# Nanobody substitutions against a Sphingorhabdus S4 domain protein

The target was an RNA-binding S4 domain-containing protein from Sphingorhabdus sp.

Target sequence: MPMTAIRIDKLLFFLRIAKSRSLAHSWTYEGHIRVNGRRIEKGSAAVCIGDIVTLPQGEGVLTFKLLAMPLRRGPAIEAKACYQLID

Starting nanobody, numbered sequentially along the chain: QVQLQESGGGLVQPGGSLRLSCSASGSISLNLLRGWYRQALGKQRELVANIFITGTINYIDSVKGRFTISRDNAKNMVYLQMNSLKPEDTAVYFCNAVIISAENPSYSNAYWGQGTQVTVSS

Predicted complex (target, then binder):
């Protein structure tokens, strides 16, 4: 299967933004995550390189651009190499 | 300004081999990740292989055992050795780098080459 997109729940787990796949999944169900400005409703929603993802984090908002496709949950340095934070 | 350039593409018969090269130039502070992606006609760009600053290498399943990514840090080069090529490997191949440039040291960014065509046909 070609690696053209990644599920948002898997992505957040691989990027170490969510501590577990199930936590990432529950965040998508809550309806507060956006991809390129569109609200997503399912953990299976696709994210491609170049997409902008926005989600709540603490009292603020985390926004990032996906720069490279992660294939696994590796150490933090590998995760951080795959995205750019947007302030 | 960081610039990437691919070379080594071409036309080859099924079962053949090609070696792609990617040079990087410009003001580079840190190379976090280098990789190869490909884009077949009418499709989205897909990852093929990458190599992290740590030395960790990943491949998509369809190329494991046939493709090998490698790098030469002294020359700022990344290579993709492609053996046992199949028609479904036909695509434009792009090299990618995620780096921190001297011009923007506060964050990383992605850079792409222009692409090199690989065509596998009998």
């Amino acid at each position: 299967m070609p690696m053209t997109a990644i599920r948002i729940d898997k992505l957040l787990f691989f990027l170490r933004i969510a501590k577990s796949r199930s936590l990432a999944h529950s965040w998508t169900y809550e309806g507060h995550i956006r991809v390129n400005g569109r609200r997503i409703e399912k953990g299976s929603a696709a994210v491609c390189i170049g997409d902008i993802v926005t989600l709540p984090q603490g009292e603020g908002v985390l926004t990032f651009k996906l720069l490279a496709m992660p294939l696994r949950r590796g150490p933090a340095i590998e995760a951080k190499a795959c995205y750019q934070l947007i302030d | 300004q960081v610039q990437l350039q691919e070379s080594g593409g071409g036309l080859v018969q099924p079962g053949g081999s090609l070696r792609l090269s990617c040079s990087a130039s410009g003001s580079i502070s840190l190379n976090l990740l280098r990789g190869w992606y490909r884009q077949a006609l009418g499709k989205q760009r897909e990852l093929v292989a990458n190599i992290f600053i740590t030395g960790t290498i990943n491949y998509i399943d369809s190329v494991k055992g046939r493709f090998t990514i490698s790098r030469d840090n002294a020359k700022n080069m990344v290579y993709l050795q492609m053996n046992s090529l199949k028609p479904e490997d036909t695509a434009v191949y792009f090299c990618n780098a995620v780096i921190i440039s001297a011009e923007n040291p506060s964050y990383s960014n992605a850079y792409w080459g222009q692409g090199t065509q690989v065509t596998v046909s009998s």

All structures and effects reported here came from computational prediction, not from measurement.

## Round 1: N96S, V98I and A110D

Combining N96S, V98I and A110D in CDR3 made predicted affinity much lower than that of the starting design, the first template. Binder V98 had packed against target L67 and A81, A110 had rested on L67, and N96 had grazed L67 and A68. The variant had no reliable pose. Placing aspartate against a leucine may have been costly, but the three effects could not be separated.

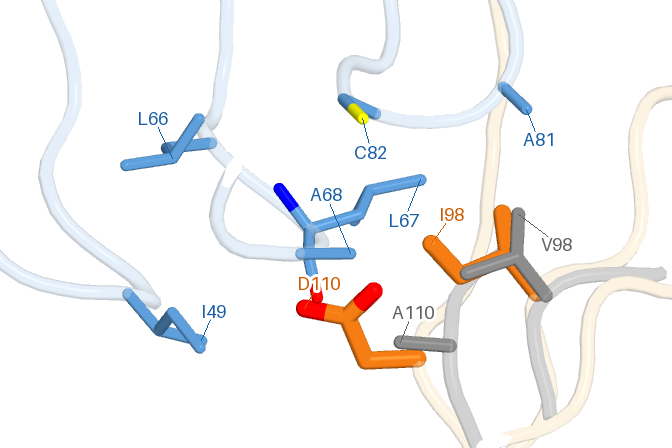
V98I and A110D overlaid on the template's pose near target L67, A68 and A81, with old side chains gray, new ones orange and target residues blue. Only one of the repeated predictions is pictured each time, with dashes for its possible hydrogen bonds; the description keeps to bonds found in a majority of the models.

## Round 2: F52L

F52L in CDR2 was computed to be strongly unfavorable. The template's phenylalanine had lain against target E78, A81 and C82, whereas the leucine variant could not be placed with confidence. Leucine is also hydrophobic, so the ring's size or flat shape probably mattered.

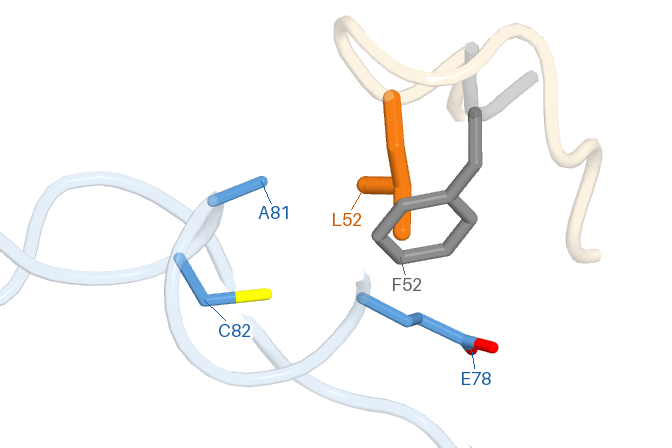
F52L beside target E78, A81 and C82.

## Round 3: T54D, N58D and S108L

With T54D and N58D in CDR2 and S108L in CDR3, the design ranked far lower. Binder T54 had hydrogen-bonded to target E78, N58 had packed on L71, and the backbone of S108 had bonded to Q84. No dependable complex emerged. Repulsion between binder D54 and target E78 was one plausible contributor.

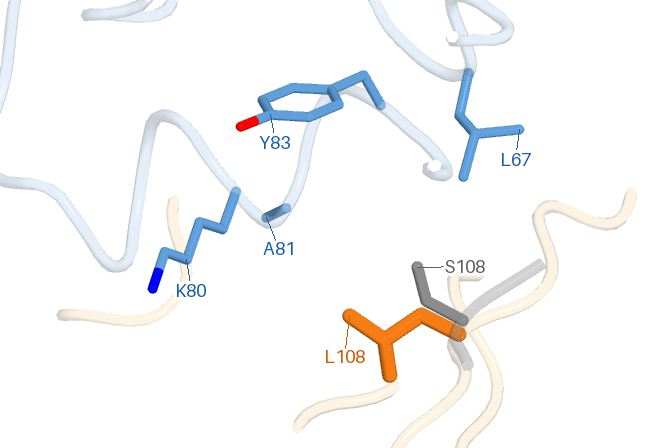
S108L overlaid on the template's pose near target L67, K80, A81 and Y83.

## Round 4: F52E, Y107S and S108T

The modelled interaction got much weaker when F52E in CDR2 was combined with Y107S and S108T in CDR3. In the template, F52 had covered target E78, A81 and C82, while Y107 and S108 had met target Q84. The variant's pose was uncertain. Trading the ring for an acid beside target E78 looked damaging, though it was not tested alone.

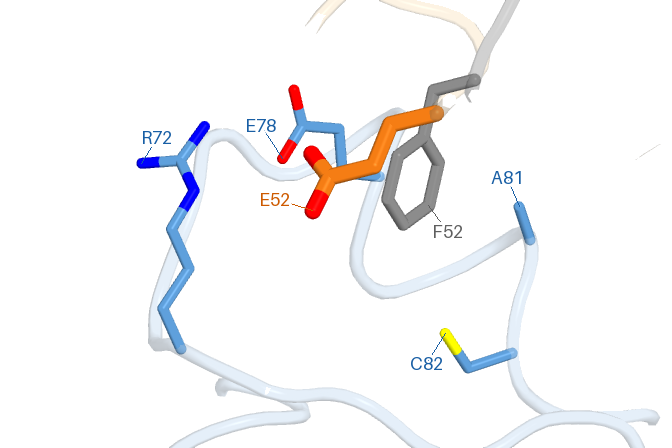
F52E overlaid on the template's pose near target R72, E78, A81 and C82.

## Round 5: I53M

I53M in CDR2 was expected to hurt badly. Isoleucine had packed against target I77, and methionine yielded no trustworthy pose. This small nonpolar contact may have needed a compact, branched side chain more than a long, flexible one.

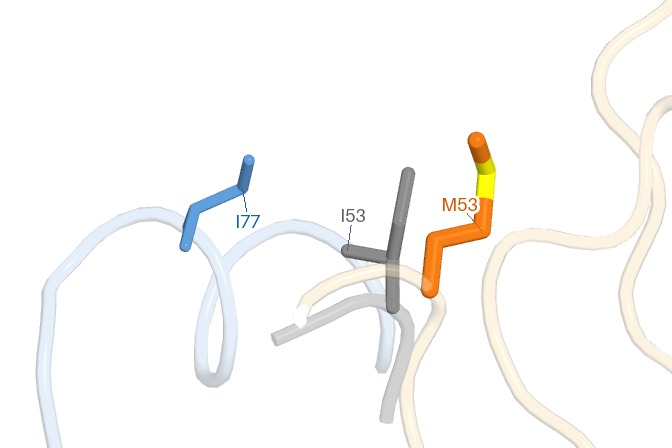
I53M beside target I77.

## Round 6: T56G

T56G in CDR2 made predicted affinity much higher, and the variant became the template. Threonine had hydrogen-bonded to target E78, which glycine only brushed. Elsewhere, binder L33 gained packing on target A68, N50 bonded to the backbone of M69, and T54 reached I77, while F52 lost its contact with C82.

Glycine has no side chain and permits unusual backbone angles, so it may have let CDR2 settle into a fit worth more than the lost hydrogen bond.

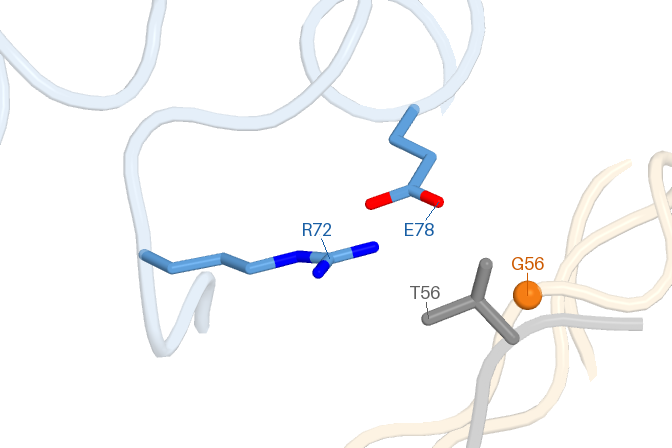
T56G beside target R72 and E78.

## Round 7: S108R

On the new template, S108R in CDR3 ranked far lower. Serine had bonded to target Q84 through both its backbone and its side chain. The arginine variant lacked a reliable pose, so it was unclear whether the lost hydroxyl, the added bulk or something else was responsible.

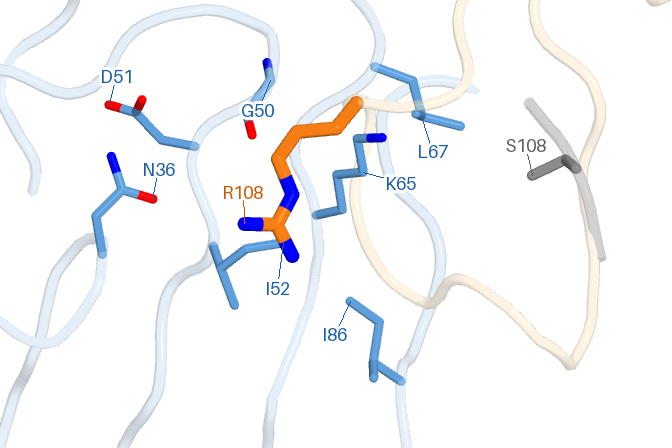
S108R overlaid on the template's pose near target D51, I52, K65, L67 and I86.

## Round 8: N58E

The modelled interaction became much weaker with N58E in CDR2. Asparagine had rested against target L71, and the glutamate variant gave no convincing complex. That single contact did not explain so large a drop.

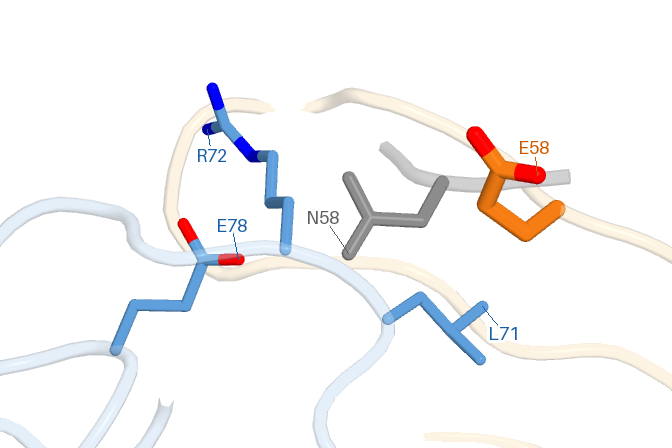
N58E beside target L71, R72 and E78.

## Round 9: N109A

N109A in CDR3 was computed to be unfavorable. Asparagine had only skimmed target L67, and alanine made no consistent contact with the target. So little was lost at the interface that the asparagine may instead have been supporting the loop's shape.

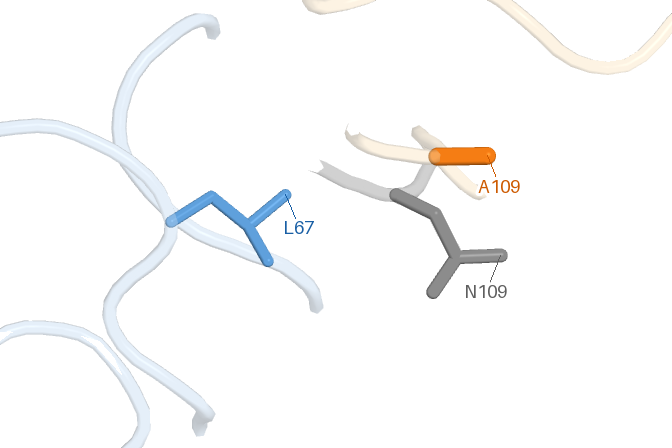
N109A beside target L67.

## Round 10: N31I, N58E and S108R

Together, N31I in CDR1, N58E in CDR2 and S108R in CDR3 gave higher predicted affinity, and all three were carried into the template. Binder E58 kept the packing on target L71, added a hydrogen bond to its backbone and formed a salt bridge with R72. Binder R108 retained the backbone bond to target Q84, gave up serine's side-chain bond, packed on L67 and Q84, and bonded to the backbone of K80. Long charged side chains can serve both purposes, packing through their stems and bonding through their tips.

Binder L33 and F52 also gained contact with target C82, and E46 with T4, while F52 left A81 and T54 left I77. Position 31 had no steady target contact before or after.

N58E and S108R had each ranked far lower alone, so their effects apparently depended on context. Whether they needed each other, I31 or both remained unresolved.

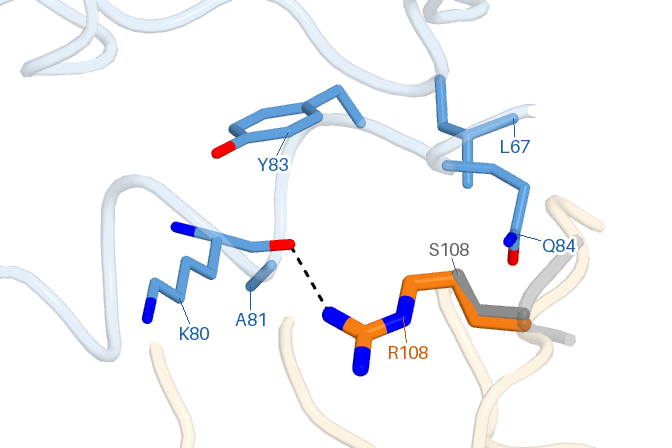
S108R beside target L67, K80, A81, Y83 and Q84.

## Round 11: S106G

S106G in CDR3 was expected to hurt severely. The serine's backbone had hydrogen-bonded to target Q84, and the variant had no dependable pose. Glycine could in principle make the same bond, so added flexibility may have loosened a stretch of loop that needed to stay in position.

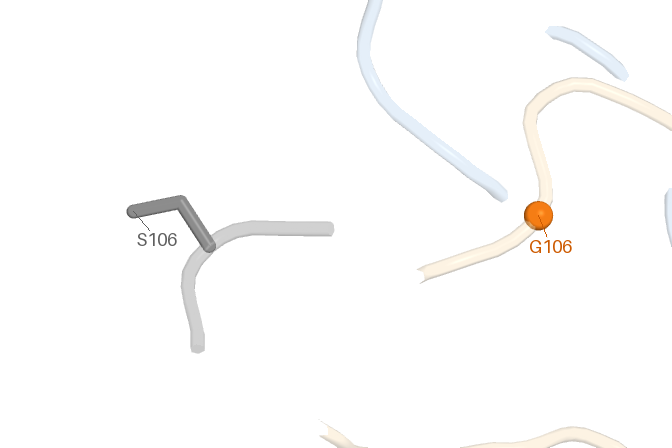
S106G overlaid on the template's pose, with no target residue near enough to be drawn.

## Round 12: L33I

L33I in CDR1 left predicted affinity about the same, and the template kept leucine. Leucine had packed on target A68, A81 and C82, while isoleucine held only the last two. A similarly sized hydrophobic side chain seemed sufficient, even without touching A68.

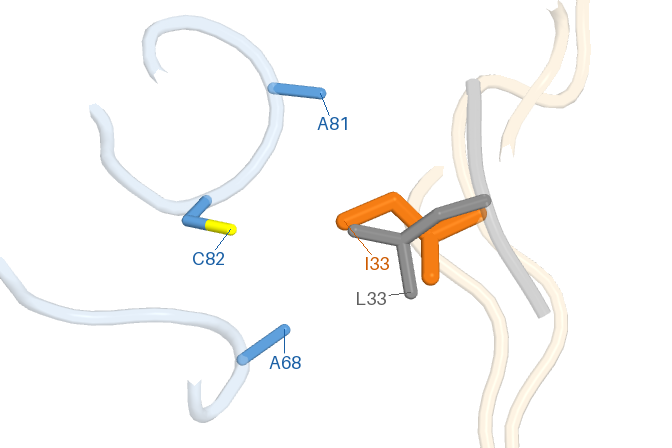
L33I beside target A68, A81 and C82.

## Round 13: R108H

Predicted affinity fell sharply with R108H in CDR3. Arginine had lain along target L67 and Q84 and bonded to the backbone of K80, but the histidine variant could not be positioned reliably. Its shorter, mostly neutral side chain probably could not span the same contacts.

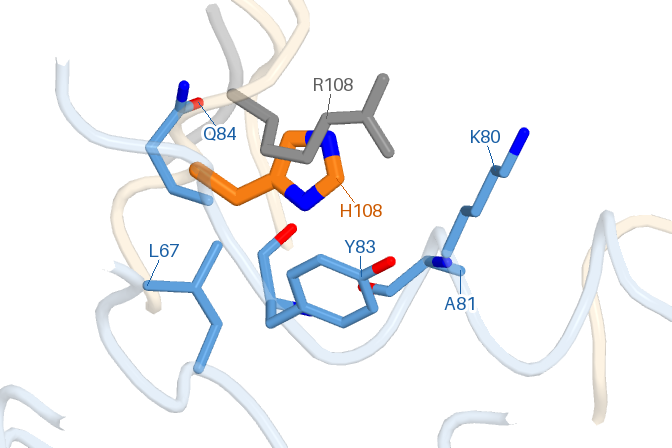
R108H overlaid on the template's pose near target L67, K80 and Q84.

## Round 14: L32Q, E58P and R108W

The combination of L32Q in CDR1, E58P in CDR2 and R108W in CDR3 ranked much lower. Binder Q32 only grazed target A81, where leucine had packed. P58 stayed against target L71 but lost the hydrogen bond and the R72 salt bridge. W108 kept only the packing on target Q84.

Elsewhere, binder E46, F52 and T54 picked up target M3, A81 and I77, respectively, while binder L33, Y37 and Q44 lost C82, M3 and P2. The missing polar bonds offered a likely explanation, but no single substitution could be blamed.

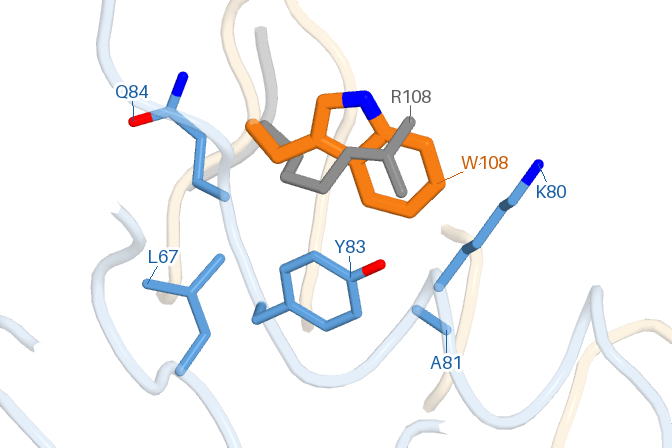
R108W beside target L67, K80, A81, Y83 and Q84.

## Round 15: F52K

F52K in CDR2 made the modelled interaction far weaker. Phenylalanine had packed on target E78 and C82, and lysine produced no credible pose. Although lysine might have paired with the acid, the result suggested, as F52L had, that this site favored a broad ring.

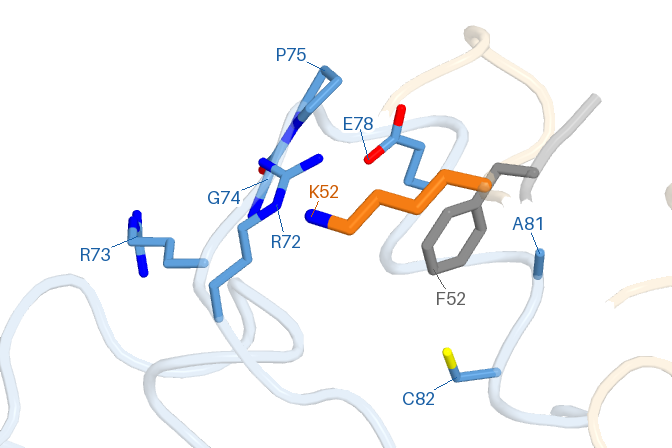
F52K overlaid on the template's pose near target R72, E78, A81 and C82.

## Round 16: R108Q

R108Q in CDR3 was computed to be highly unfavorable. Arginine had engaged target L67, K80 and Q84, whereas the glutamine variant's placement was uncertain. Glutamine can donate hydrogen bonds, so arginine's reach or charge seemed important in this template.

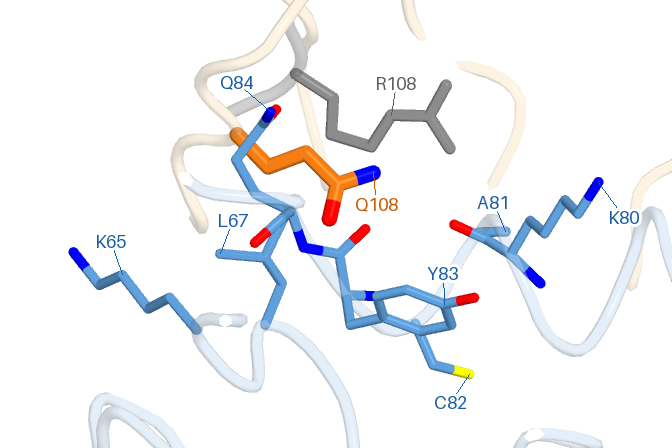
R108Q overlaid on the template's pose near target L67, K80 and Q84.

## Round 17: L33E

Predicted affinity was much lower with L33E in CDR1. Leucine had sat against target A68, A81 and C82, and no reliable complex was found with glutamate. Given that isoleucine had been tolerated, the likely cost was burying a charge against a nonpolar patch.

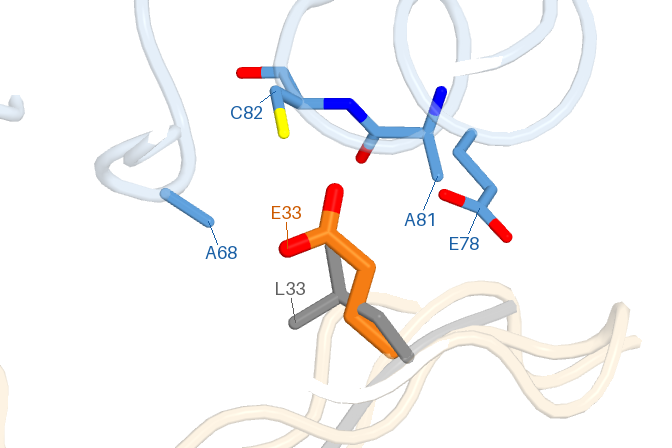
L33E overlaid on the template's pose near target A68, E78, A81 and C82.

## Round 18: Y107Q

The design with Y107Q in CDR3 ranked about level with the template, and the substitution was not kept. Tyrosine had packed on target Q84, which glutamine touched only lightly. The ring therefore appeared to contribute little.

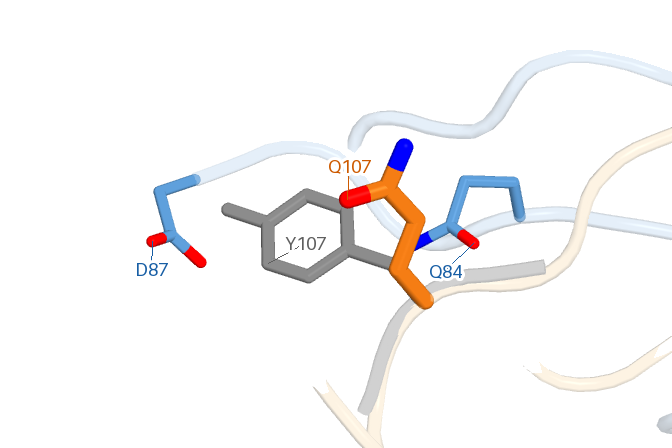
Y107Q beside target Q84 and D87.

## Round 19: L32N, L33R and F52Y

L32N and L33R in CDR1, together with F52Y in CDR2, were expected to hurt greatly. The three original side chains had collectively covered target A68, E78, A81 and C82, and the variant had no trustworthy pose. Each substitution added polarity over a largely nonpolar patch, a plausible cause that could not be assigned to one position.

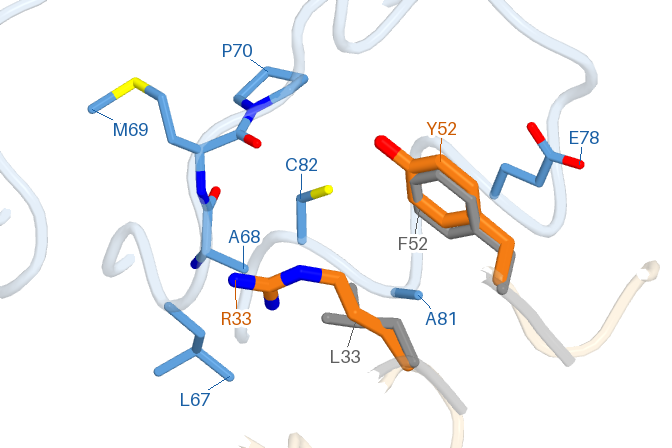
L33R and F52Y overlaid on the template's pose near target A68, E78, A81 and C82.

## The final design

The best design was the template from round 10, carrying N31I, T56G, N58E and S108R. It ranked far higher than the start, and its interface was predicted with confidence.

Final sequence: QVQLQESGGGLVQPGGSLRLSCSASGSISLILLRGWYRQALGKQRELVANIFITGGIEYIDSVKGRFTISRDNAKNMVYLQMNSLKPEDTAVYFCNAVIISAENPSYRNAYWGQGTQVTVSS

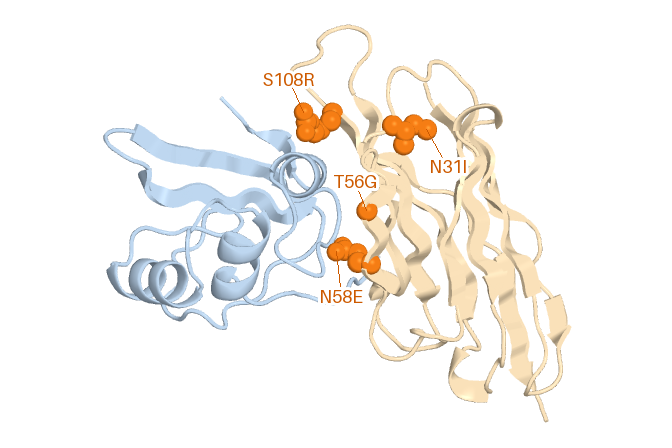
The whole final complex, with the target pale blue, the binder pale orange and side chains that differ from the start as orange spheres.

## What this target wants from a binder

The predictions favored hydrophobic cover for target A68, I77, A81 and C82. That meant leucine or isoleucine at binder position 33, phenylalanine at 52 and isoleucine at 53, with L32 alongside. Nearby, binder T54 bonded to target E78, and glycine was strongly preferred to threonine at 56.

Around this patch, the favored design paired binder E58 with target L71 and R72, and binder R108 with target L67, K80 and Q84. These two substitutions were favorable only when introduced together with N31I. In CDR3, the predictions also preferred S106 and N109, while position 107 accepted tyrosine or glutamine. Binder V98 and A110 supplied nonpolar contact with target L67.

The framework contributed as well, though it was never varied. Binder Y37 and W112 packed on target M3 and I49, residues 44 to 46 met the target's N-terminus, L47 and I60 covered L71, and Y37 joined CDR2's N50 in bonding to the backbone of M69.

The predictions argued against a charge at binder position 33, loss of the ring at 52, methionine at 53, glycine at 106, and histidine or glutamine in place of R108. They favored judging each substitution in its full sequence context, since two that ranked far lower alone ended up in the best design.